# Designing a minibinder against a nucleotidyl transferase domain

The target is a polymerase nucleotidyl transferase domain-containing protein from the Bacteroidota/Chlorobiota group.

Target sequence, possibly a single domain: MPEAHPSSEDSPASSDREIQSIRSQLREALPRLREKYAIDRLYLHGSRVREEASPESDLDVLVDFQDTMAGREVSLLDFIALKQELEELLSMEVDLGERKALRGPAGEKIQEEAESI

Starting binder, 82 residues: SKRLARLARDIIDILVKRFKYINGENPKVVKAKIERIIRAVLNGEDDVEELLEELKEVVDDDEFFEEIRRAVLEFKEEVRRQ

Co-folded model of the target and the binder:
Amino acid sequence: MPEAHPSSEDSPASSDREIQSIRSQLREALPRLREKYAIDRLYLHGSRVREEASPESDLDVLVDFQDTMAGREVSLLDFIALKQELEELLSMEVDLGERKALRGPAGEKIQEEAESI
Amino acid sequence: SKRLARLARDIIDILVKRFKYINGENPKVVKAKIERIIRAVLNGEDDVEELLEELKEVVDDDEFFEEIRRAVLEFKEEVRRQ
């Protein structure tokens, strides 16, 4: 049988390819984003990491900023600029949060599921 | 302008989300006060400081209130540059 089965297109592998494409795009951009926004690390979390996302789900992203900015306040306008640049890069809505600002039991669960880029 | 309107919406959304993380459910009163302040800045209104004092009465976290105050001042400067 030279033809592919339609059922292979319904497998969890297509969700894995979408998230791997997102990871690849972020990884390629990360050196530039690090320099522009003083990023230490980016993480993915939420429904896309749990493979529970709908096509309309936001991409949940967490950021750590470098220590050289830890004693300097990251301005809200700089934070928004990063959020908007990620949205443009990936052509999807991004919910950007700062990982170190997470608190409480909900924040602990988010940090446990977060996956580094 | 369209850019300032988008920036205003993003400021409001992020501040409301950050308040929710600190204090659980975000009360409708706090959201409405943030929206009113950001609109006042966008429109160049004179009473932004009074509106900030009203917000301070319902935001118990001093550090978060200062974050809002800094964001409002930054947005005011951005509006002035137009």
């Amino acid at each position: 049988m030279p033809e592919a089965h339609p059922s292979s297109e319904d497998s969890p592998a297509s969700s894995d390819r979408e998230i791997q494409s997102i990871r690849s795009q972020l990884r390629e951009a990360l050196p530039r984003l690090r320099e522009k926004y003083a990023i230490d690390r980016l993480y993915l979390h939420g429904s896309r990491v749990r493979e529970e996302a709908s096509p309309e789900s936001d991409l949940d992203v967490l950021v750590d900023f470098q220590d050289t900015m830890a004693g300097r306040e990251v301005s809200l306008l700089d934070f928004i600029a990063l959020k908007q640049e990620l949205e443009e890069l990936l052509s999807m809505e991004v919910d950007l949060g700062e990982r170190k600002a997470l608190r409480g039991p909900a924040g602990e669960k988010i940090q446990e599921e977060a996956e580094s880029i | 302008s369209k850019r300032l309107a988008r920036l205003a919406r993003d400021i409001i959304d992020i501040l409301v989300k950050r308040f929710k993380y600190i204090n659980g459910e975000n009360p409708k009163v706090v959201k409405a006060k943030i929206e009113r302040i950001i609109r006042a800045v966008l429109n160049g209104e004179d009473d932004v400081e009074e509106l900030l004092e009203e917000l301070k009465e319902v935001v118990d976290d001093d550090e978060f209130f200062e974050e809002i105050r800094r964001a409002v001042l930054e947005f005011k400067e951005e509006v002035r540059r137009q």

The site centres on the target's helical Leu76, Leu77, Phe79 and Ile80. This hydrophobic patch is bordered by Lys83, Gln84, Glu87 and Glu88, with Asp95 on a nearby strand. The binder lays helix 1 across the site, and helix 4 meets Leu76 and Leu77.

Every structure and every shift in binding here is computed, and none is measured. Each design is built from and compared with the incumbent, the best design up to that point.

## Around the target's Leu76 and Asp95

Design 1. Is E67Y a gain-of-affinity substitution?

Prediction: No, affinity is essentially unchanged. Glu67, on binder helix 4, has no lasting contact with the target, and tyrosine only grazes the target's Leu76. The binder's Arg18 also picks up a salt bridge to the target's Glu98, without evident benefit. The starting design remains the incumbent.

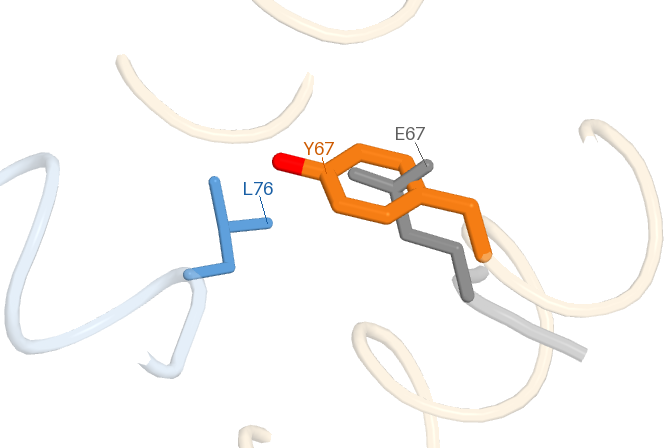
E67Y beside the target's Leu76, with the old side chain gray, the new one orange and target residues blue. Dashes in these pictures mark polar contacts in a single prediction; a bond that most other predictions lack is treated as absent in the text.

Design 2. Is binding to the target lower or higher after K17E and R18K?

Prediction: Much lower. In binder helix 1, Lys17 forms a salt bridge with the target's Asp95, while Arg18 brushes Leu76 and Phe79. The variant cannot be placed reliably on the target. Glutamate facing aspartate would turn attraction into repulsion, a plausible cause, though R18K may contribute. Neither change is kept.

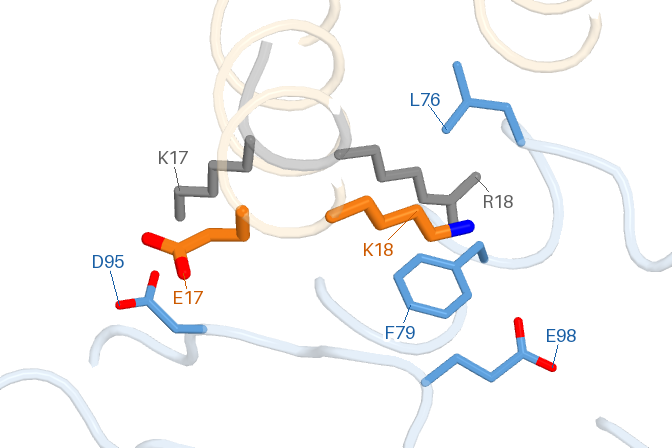
K17E and R18K with the target's Leu76, Phe79, Asp95 and Glu98.

Design 3. How does the variant with K17H and E78L bind compared with the incumbent?

Prediction: Far more weakly, again with no dependable bound structure. Histidine is shorter than lysine and mostly uncharged, so it is probably a poor partner for the target's Asp95. However, E78L also replaces a helix 4 glutamate that lightly touches the target's Leu77, and the effects cannot be separated. Both changes are dropped.

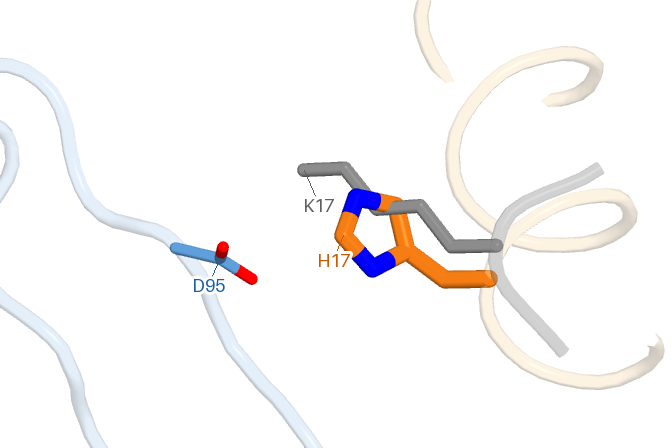
K17H near the target's Asp95.

## The hydrophobic patch and its polar rim

Design 4. Imagine a binder that differs from the incumbent only by I11M. How would its affinity compare?

Prediction: Higher affinity. Ile11, on binder helix 1, rests against the target's Leu76 and Ile80. Methionine keeps these contacts and also reaches Leu77. Its longer, flexible, unbranched side chain probably fits the hydrophobic surface more fully. This design becomes the incumbent.

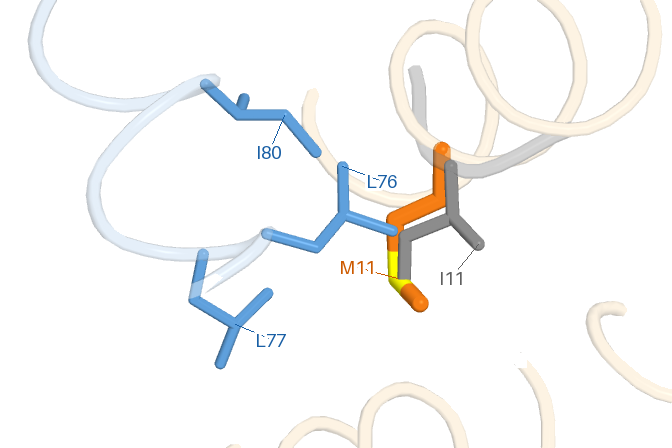
I11M with the target's Leu76, Leu77 and Ile80.

Design 5. Do R9N, I14L and R18K together give a gain in affinity?

Prediction: No, they reduce it sharply. All lie in binder helix 1, where position 9 stays clear of the target as either residue. Ile14 nestles against the target's Leu76, Phe79 and Ile80, but leucine loses Ile80. Lys18 gives up arginine's faint contact with Leu76 and Phe79. Side-chain shape at 14 may matter, although R18K is also a suspect. None is kept.

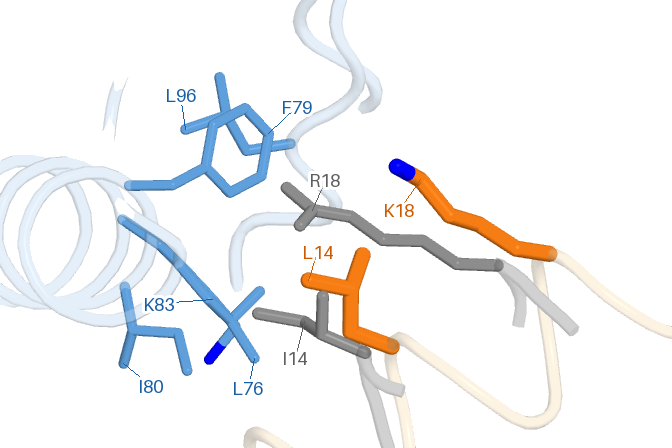
I14L and R18K with the target's Leu76, Phe79, Ile80, Lys83 and Leu96.

Design 6. Is binding lower or higher after R6L and D10Y?

Prediction: Far lower. Early in binder helix 1, Arg6 lies against the target's Gln84 and pairs with Glu87 and Glu88, whereas leucine makes no stable contact. The binder's Asp10 forms a salt bridge with the target's Lys83 and a hydrogen bond to Gln84. Tyrosine touches the same residues without those bonds, and the binder's Met11 loses Leu77 and Ile80.

New contacts elsewhere, including a salt bridge from the binder's Asp61 to the target's Arg103, do not compensate. This rim appears to need complementary charges. The incumbent stays.

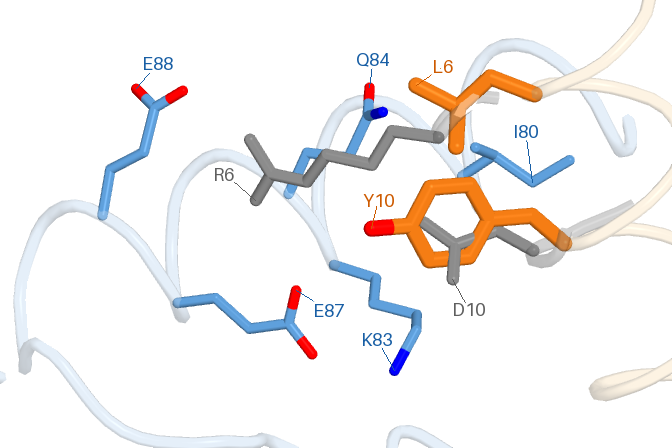
D10Y and R6L with the target's Ile80, Lys83, Gln84, Glu87 and Glu88.

Design 7. How does the variant with I14T and A32G bind compared with the incumbent?

Prediction: Much more weakly. Threonine at 14, smaller and more polar than isoleucine, keeps the target's Leu76 and Phe79 but loses Ile80, just as leucine does. Position 32, in binder helix 2, does not engage the target, though glycine there could destabilize the helix. Either change could be responsible, and both are discarded.

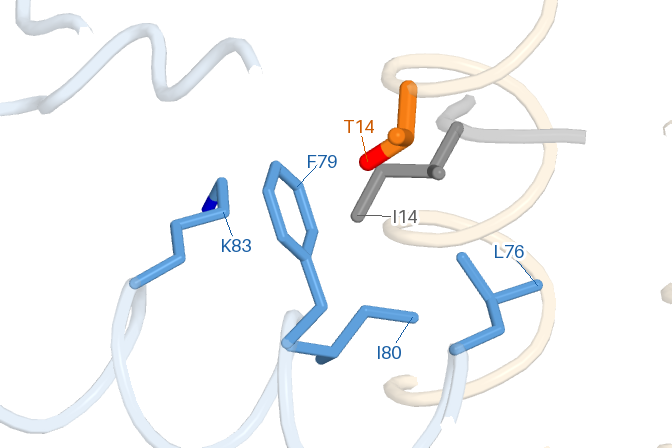
I14T with the target's Leu76, Phe79, Ile80 and Lys83.

Design 8. Suppose only R6A and A71Q are introduced. How would affinity compare?

Prediction: Far lower affinity, with the binder's placement left uncertain. Alanine at 6 cannot form arginine's salt bridges to the target's Glu87 and Glu88. On binder helix 4, Ala71 sits against the target's Leu76, where a larger, polar glutamine may not fit. Both explanations are inferences, and the incumbent stands.

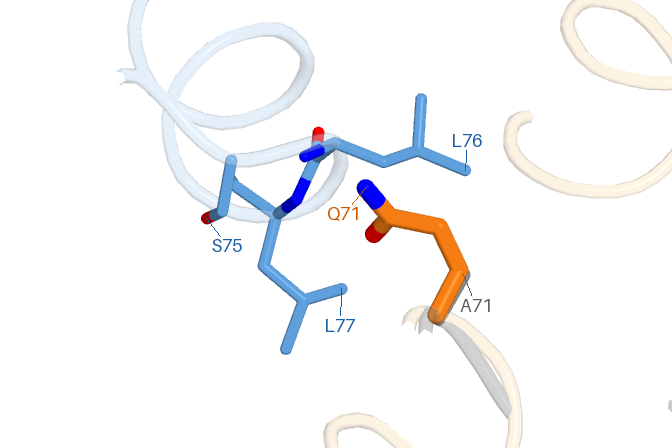
The A71Q variant laid onto the earlier design's pose, beside the target's Ser75, Leu76 and Leu77.

## The far end of helix 1 and its surroundings

Design 9. Is K17I a gain-of-affinity substitution?

Prediction: No, it greatly reduces affinity. Isoleucine still touches the target's Asp95 but offers no charge to pair with it. The binder's Ile14 gains contact with Lys83 and its Tyr21 hydrogen-bonds to the target's His45, while Met11 loses Leu77 and Leu15 loses Leu76. This single change isolates the importance of Lys17, whose salt bridge probably helps hold the helix in position. Lysine is retained.

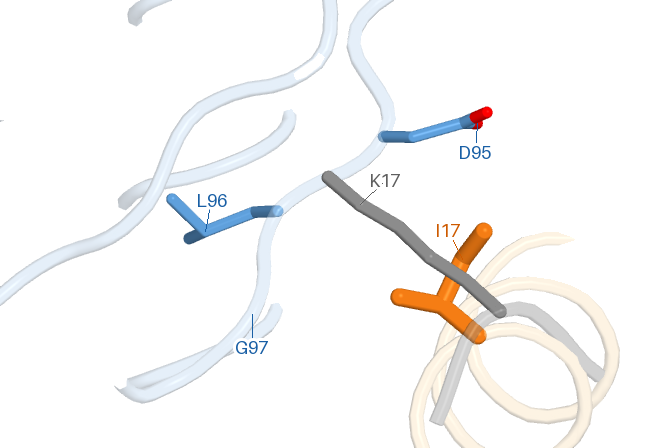
K17I beside the target's Asp95, Leu96 and Gly97, with the old binder laid onto the new pose.

Design 10. Is binding lower or higher after Y21R and A71G?

Prediction: Higher. In the incumbent, Tyr21 of helix 1 has no persistent target contact, while arginine just reaches the target's Ala101 and Leu102. Glycine at 71 touches Leu76 more lightly than alanine does. The binder's Met11 also loses Leu77, and its Ile14 loses Leu76. These contacts do not explain the gain, and neither change can be credited alone. Both enter the new incumbent.

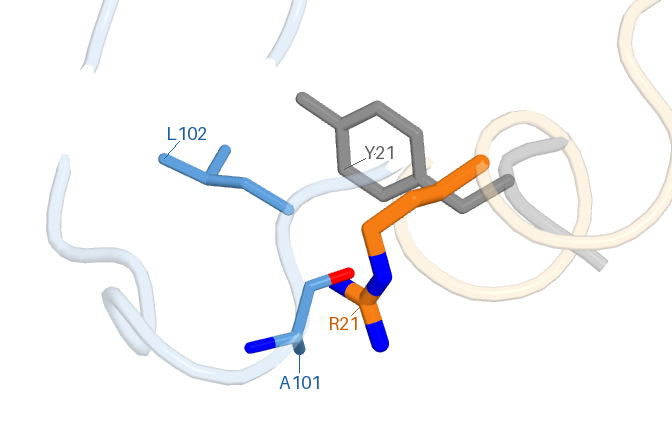
Y21R near the target's Ala101 and Leu102.

Design 11. How does the variant with R21Y and F75K bind compared with the incumbent?

Prediction: Far more weakly, and no trustworthy complex emerges. R21Y removes the arginine that skims the target's Ala101 and Leu102. Phe75, on binder helix 4, only brushes the target's Leu77, but replacing a large hydrophobic ring with lysine might disturb the binder's own packing. Tyrosine at 21 allows a bound structure in earlier designs, which casts suspicion on F75K without proving it. Neither is kept.

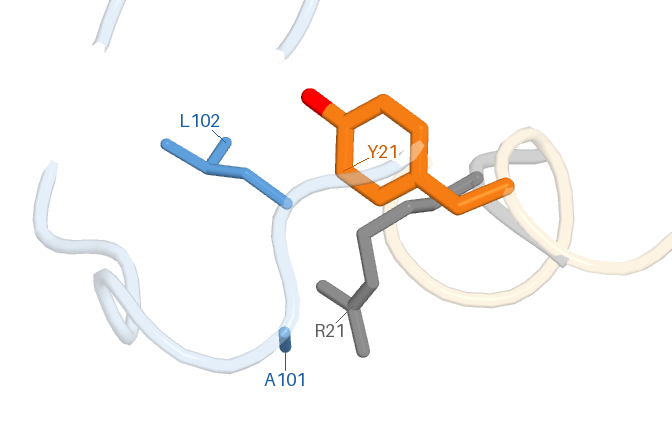
The R21Y variant laid onto the earlier design's pose, near the target's Ala101 and Leu102.

Design 12. Imagine a binder that differs from the incumbent only by R18Y. How would its affinity compare?

Prediction: Much lower affinity. Arg18 has only glancing contact with the target's Leu76 and Phe79, and tyrosine is similarly loose against Phe79, Gly97 and Glu98. The binder's Arg9 also comes near the target's Lys83, a possible repulsion. Such light contacts hardly explain so large a loss. Both designs containing R18K also fare badly, so arginine's particular shape and charge may matter together. Arg18 stays.

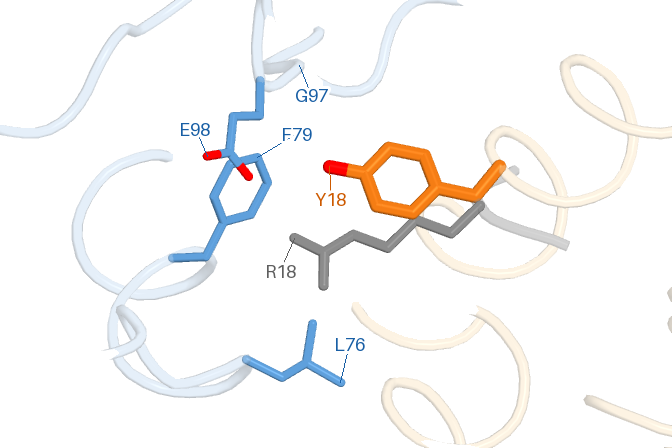
R18Y with the target's Leu76, Phe79, Gly97 and Glu98.

## Along the faces of helices 1 and 4

Design 13. Do D10R, I14V and K17P together give a gain in affinity?

Prediction: No, affinity falls steeply. Arginine at 10 still touches the target's Ile80 and Gln84 but loses aspartate's bonds to Lys83 and Gln84. Valine at 14 leaves Ile80 and meets Leu76, Phe79 and Lys83. Proline at 17 abandons Asp95 and probably distorts the helix.

The binder shifts on the target. Its Arg21 takes over Asp95 and hydrogen-bonds to the Leu96 backbone, but its Arg6 loses Gln84 and Glu87, and its Leu7 loses Ile80. A substitute salt bridge does not rescue the design, which is set aside.

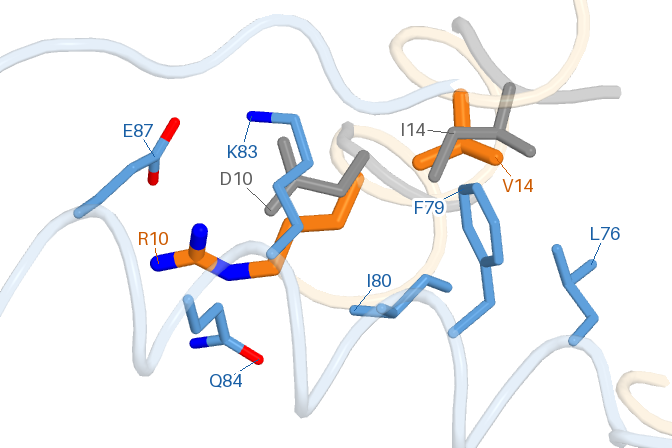
D10R and I14V with the target's Leu76, Phe79, Ile80, Lys83, Gln84 and Glu87.

Design 14. Is binding lower or higher after R6D?

Prediction: Lower. Arg6 lies along the target's Gln84 and forms a salt bridge with Glu87. Aspartate loses that bridge and scarcely reaches Gln84. A short, negative side chain seems ill suited to this acidic part of the rim, so Arg6 remains.

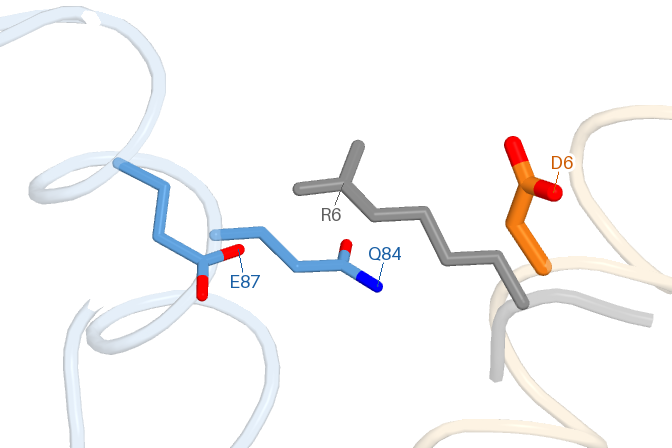
R6D near the target's Gln84 and Glu87.

Design 15. How does the variant with D13T, I22M and N23E bind compared with the incumbent?

Prediction: More tightly. Positions 13 and 22 lie in binder helix 1 and position 23 in the following loop, and none holds a target contact before or after. The binder's Met11 does regain the target's Leu77. The benefit may be indirect, through a subtle adjustment of the helix, but no single change can claim it. All three are carried into the new incumbent.

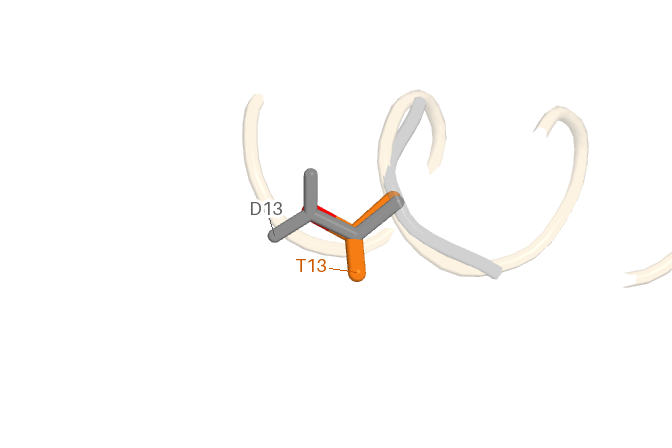
D13T, with no target residue close enough to be drawn.

Design 16. Suppose only M11I, E67Y and E74K are introduced. How would affinity compare?

Prediction: Lower affinity. Isoleucine at 11 touches the target's Leu76, Leu77 and Ile80, as methionine does. Tyr67 settles against Ser75 and Leu76, which Glu67 does not. At 74, on binder helix 4, lysine keeps contact with Leu77 but loses glutamate's hydrogen bond to the target's Ser75.

Since E67Y alone is neutral in design 1, the likelier causes are that lost bond and the reversal of the favorable I11M change. The incumbent is retained.

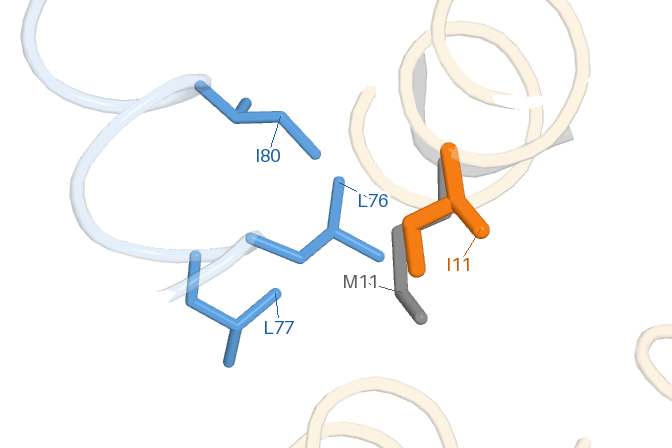
M11I with the target's Leu76, Leu77 and Ile80.

Design 17. Do R6K and R21M together give a gain in affinity?

Prediction: No, affinity is about the same. Lysine at 6 keeps the salt bridge to the target's Glu87, although it loses Glu88 and Gln84 and approaches the like-charged Lys83. Methionine at 21 rests against the target's Ala101, as arginine does in the incumbent. Unless the effects cancel, this suggests that positive charge matters at 6 but is dispensable at 21. The changes are not adopted.

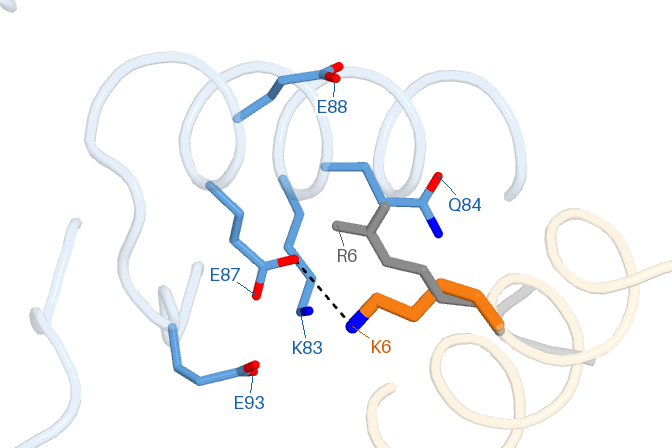
R6K with the target's Lys83, Gln84, Glu87, Glu88 and Glu93.

Design 18. Is binding lower or higher after F75Y?

Prediction: Neither; essentially the same. Both rings make only slight contact with the target's Leu77. Tyrosine preserves the aromatic bulk that lysine removes in design 11, and its hydroxyl brings no apparent benefit. Phe75 stays.

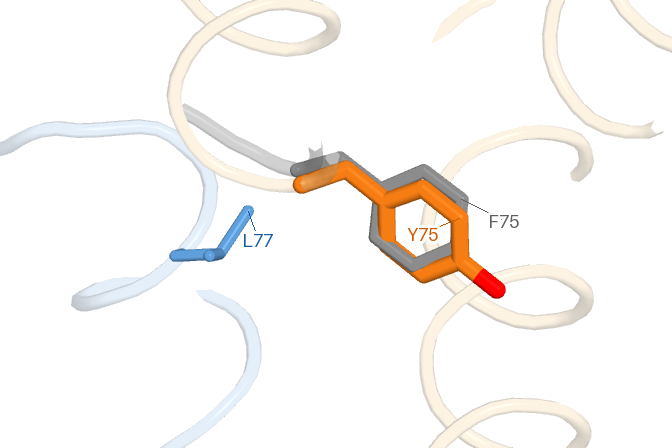
F75Y beside the target's Leu77.

## The whole interface

The best overall is design 15, which carries I11M, D13T, Y21R, I22M, N23E and A71G. It is predicted to bind far better than the starting design, and its interface is modelled with confidence.

Final binder: SKRLARLARDMITILVKRFKRMEGENPKVVKAKIERIIRAVLNGEDDVEELLEELKEVVDDDEFFEEIRRGVLEFKEEVRRQ

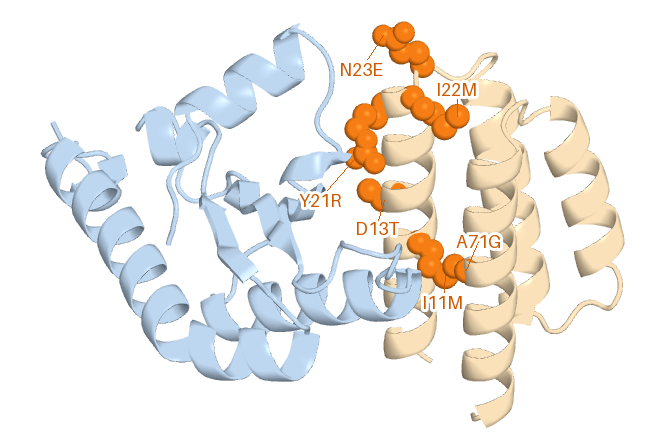
The final complex, with the target pale blue, the binder pale orange and side chains that differ from the start as orange spheres.

The predictions favor a hydrophobic stripe on binder helix 1, with Leu7, Met11, Ile14 and Leu15 covering the target's Leu76, Leu77, Phe79 and Ile80. Methionine is preferred to isoleucine at 11. Isoleucine is the safest choice at 14, although its replacements all come with other changes.

Around that stripe, they favor complementary charges: arginine or perhaps lysine at binder position 6 for the target's Glu87, Asp10 for its Lys83 and Gln84, and Lys17 for its Asp95. Arg18 is worth keeping despite its light contacts, and position 21 appears to accept arginine or methionine against the target's Ala101.

On helix 4, the favored design has a small residue at 71 and an aromatic ring at 75. Its Glu74 hydrogen-bonds to the target's Ser75 and joins Glu78 against Leu77, while its Arg70 pairs with the target's Glu73.

The predictions argue against removing or reversing the charges at binder positions 6, 10 and 17, putting tyrosine at 18, or placing proline within helix 1. Where a new contact comes at the expense of one of the charged anchors, predicted binding falls.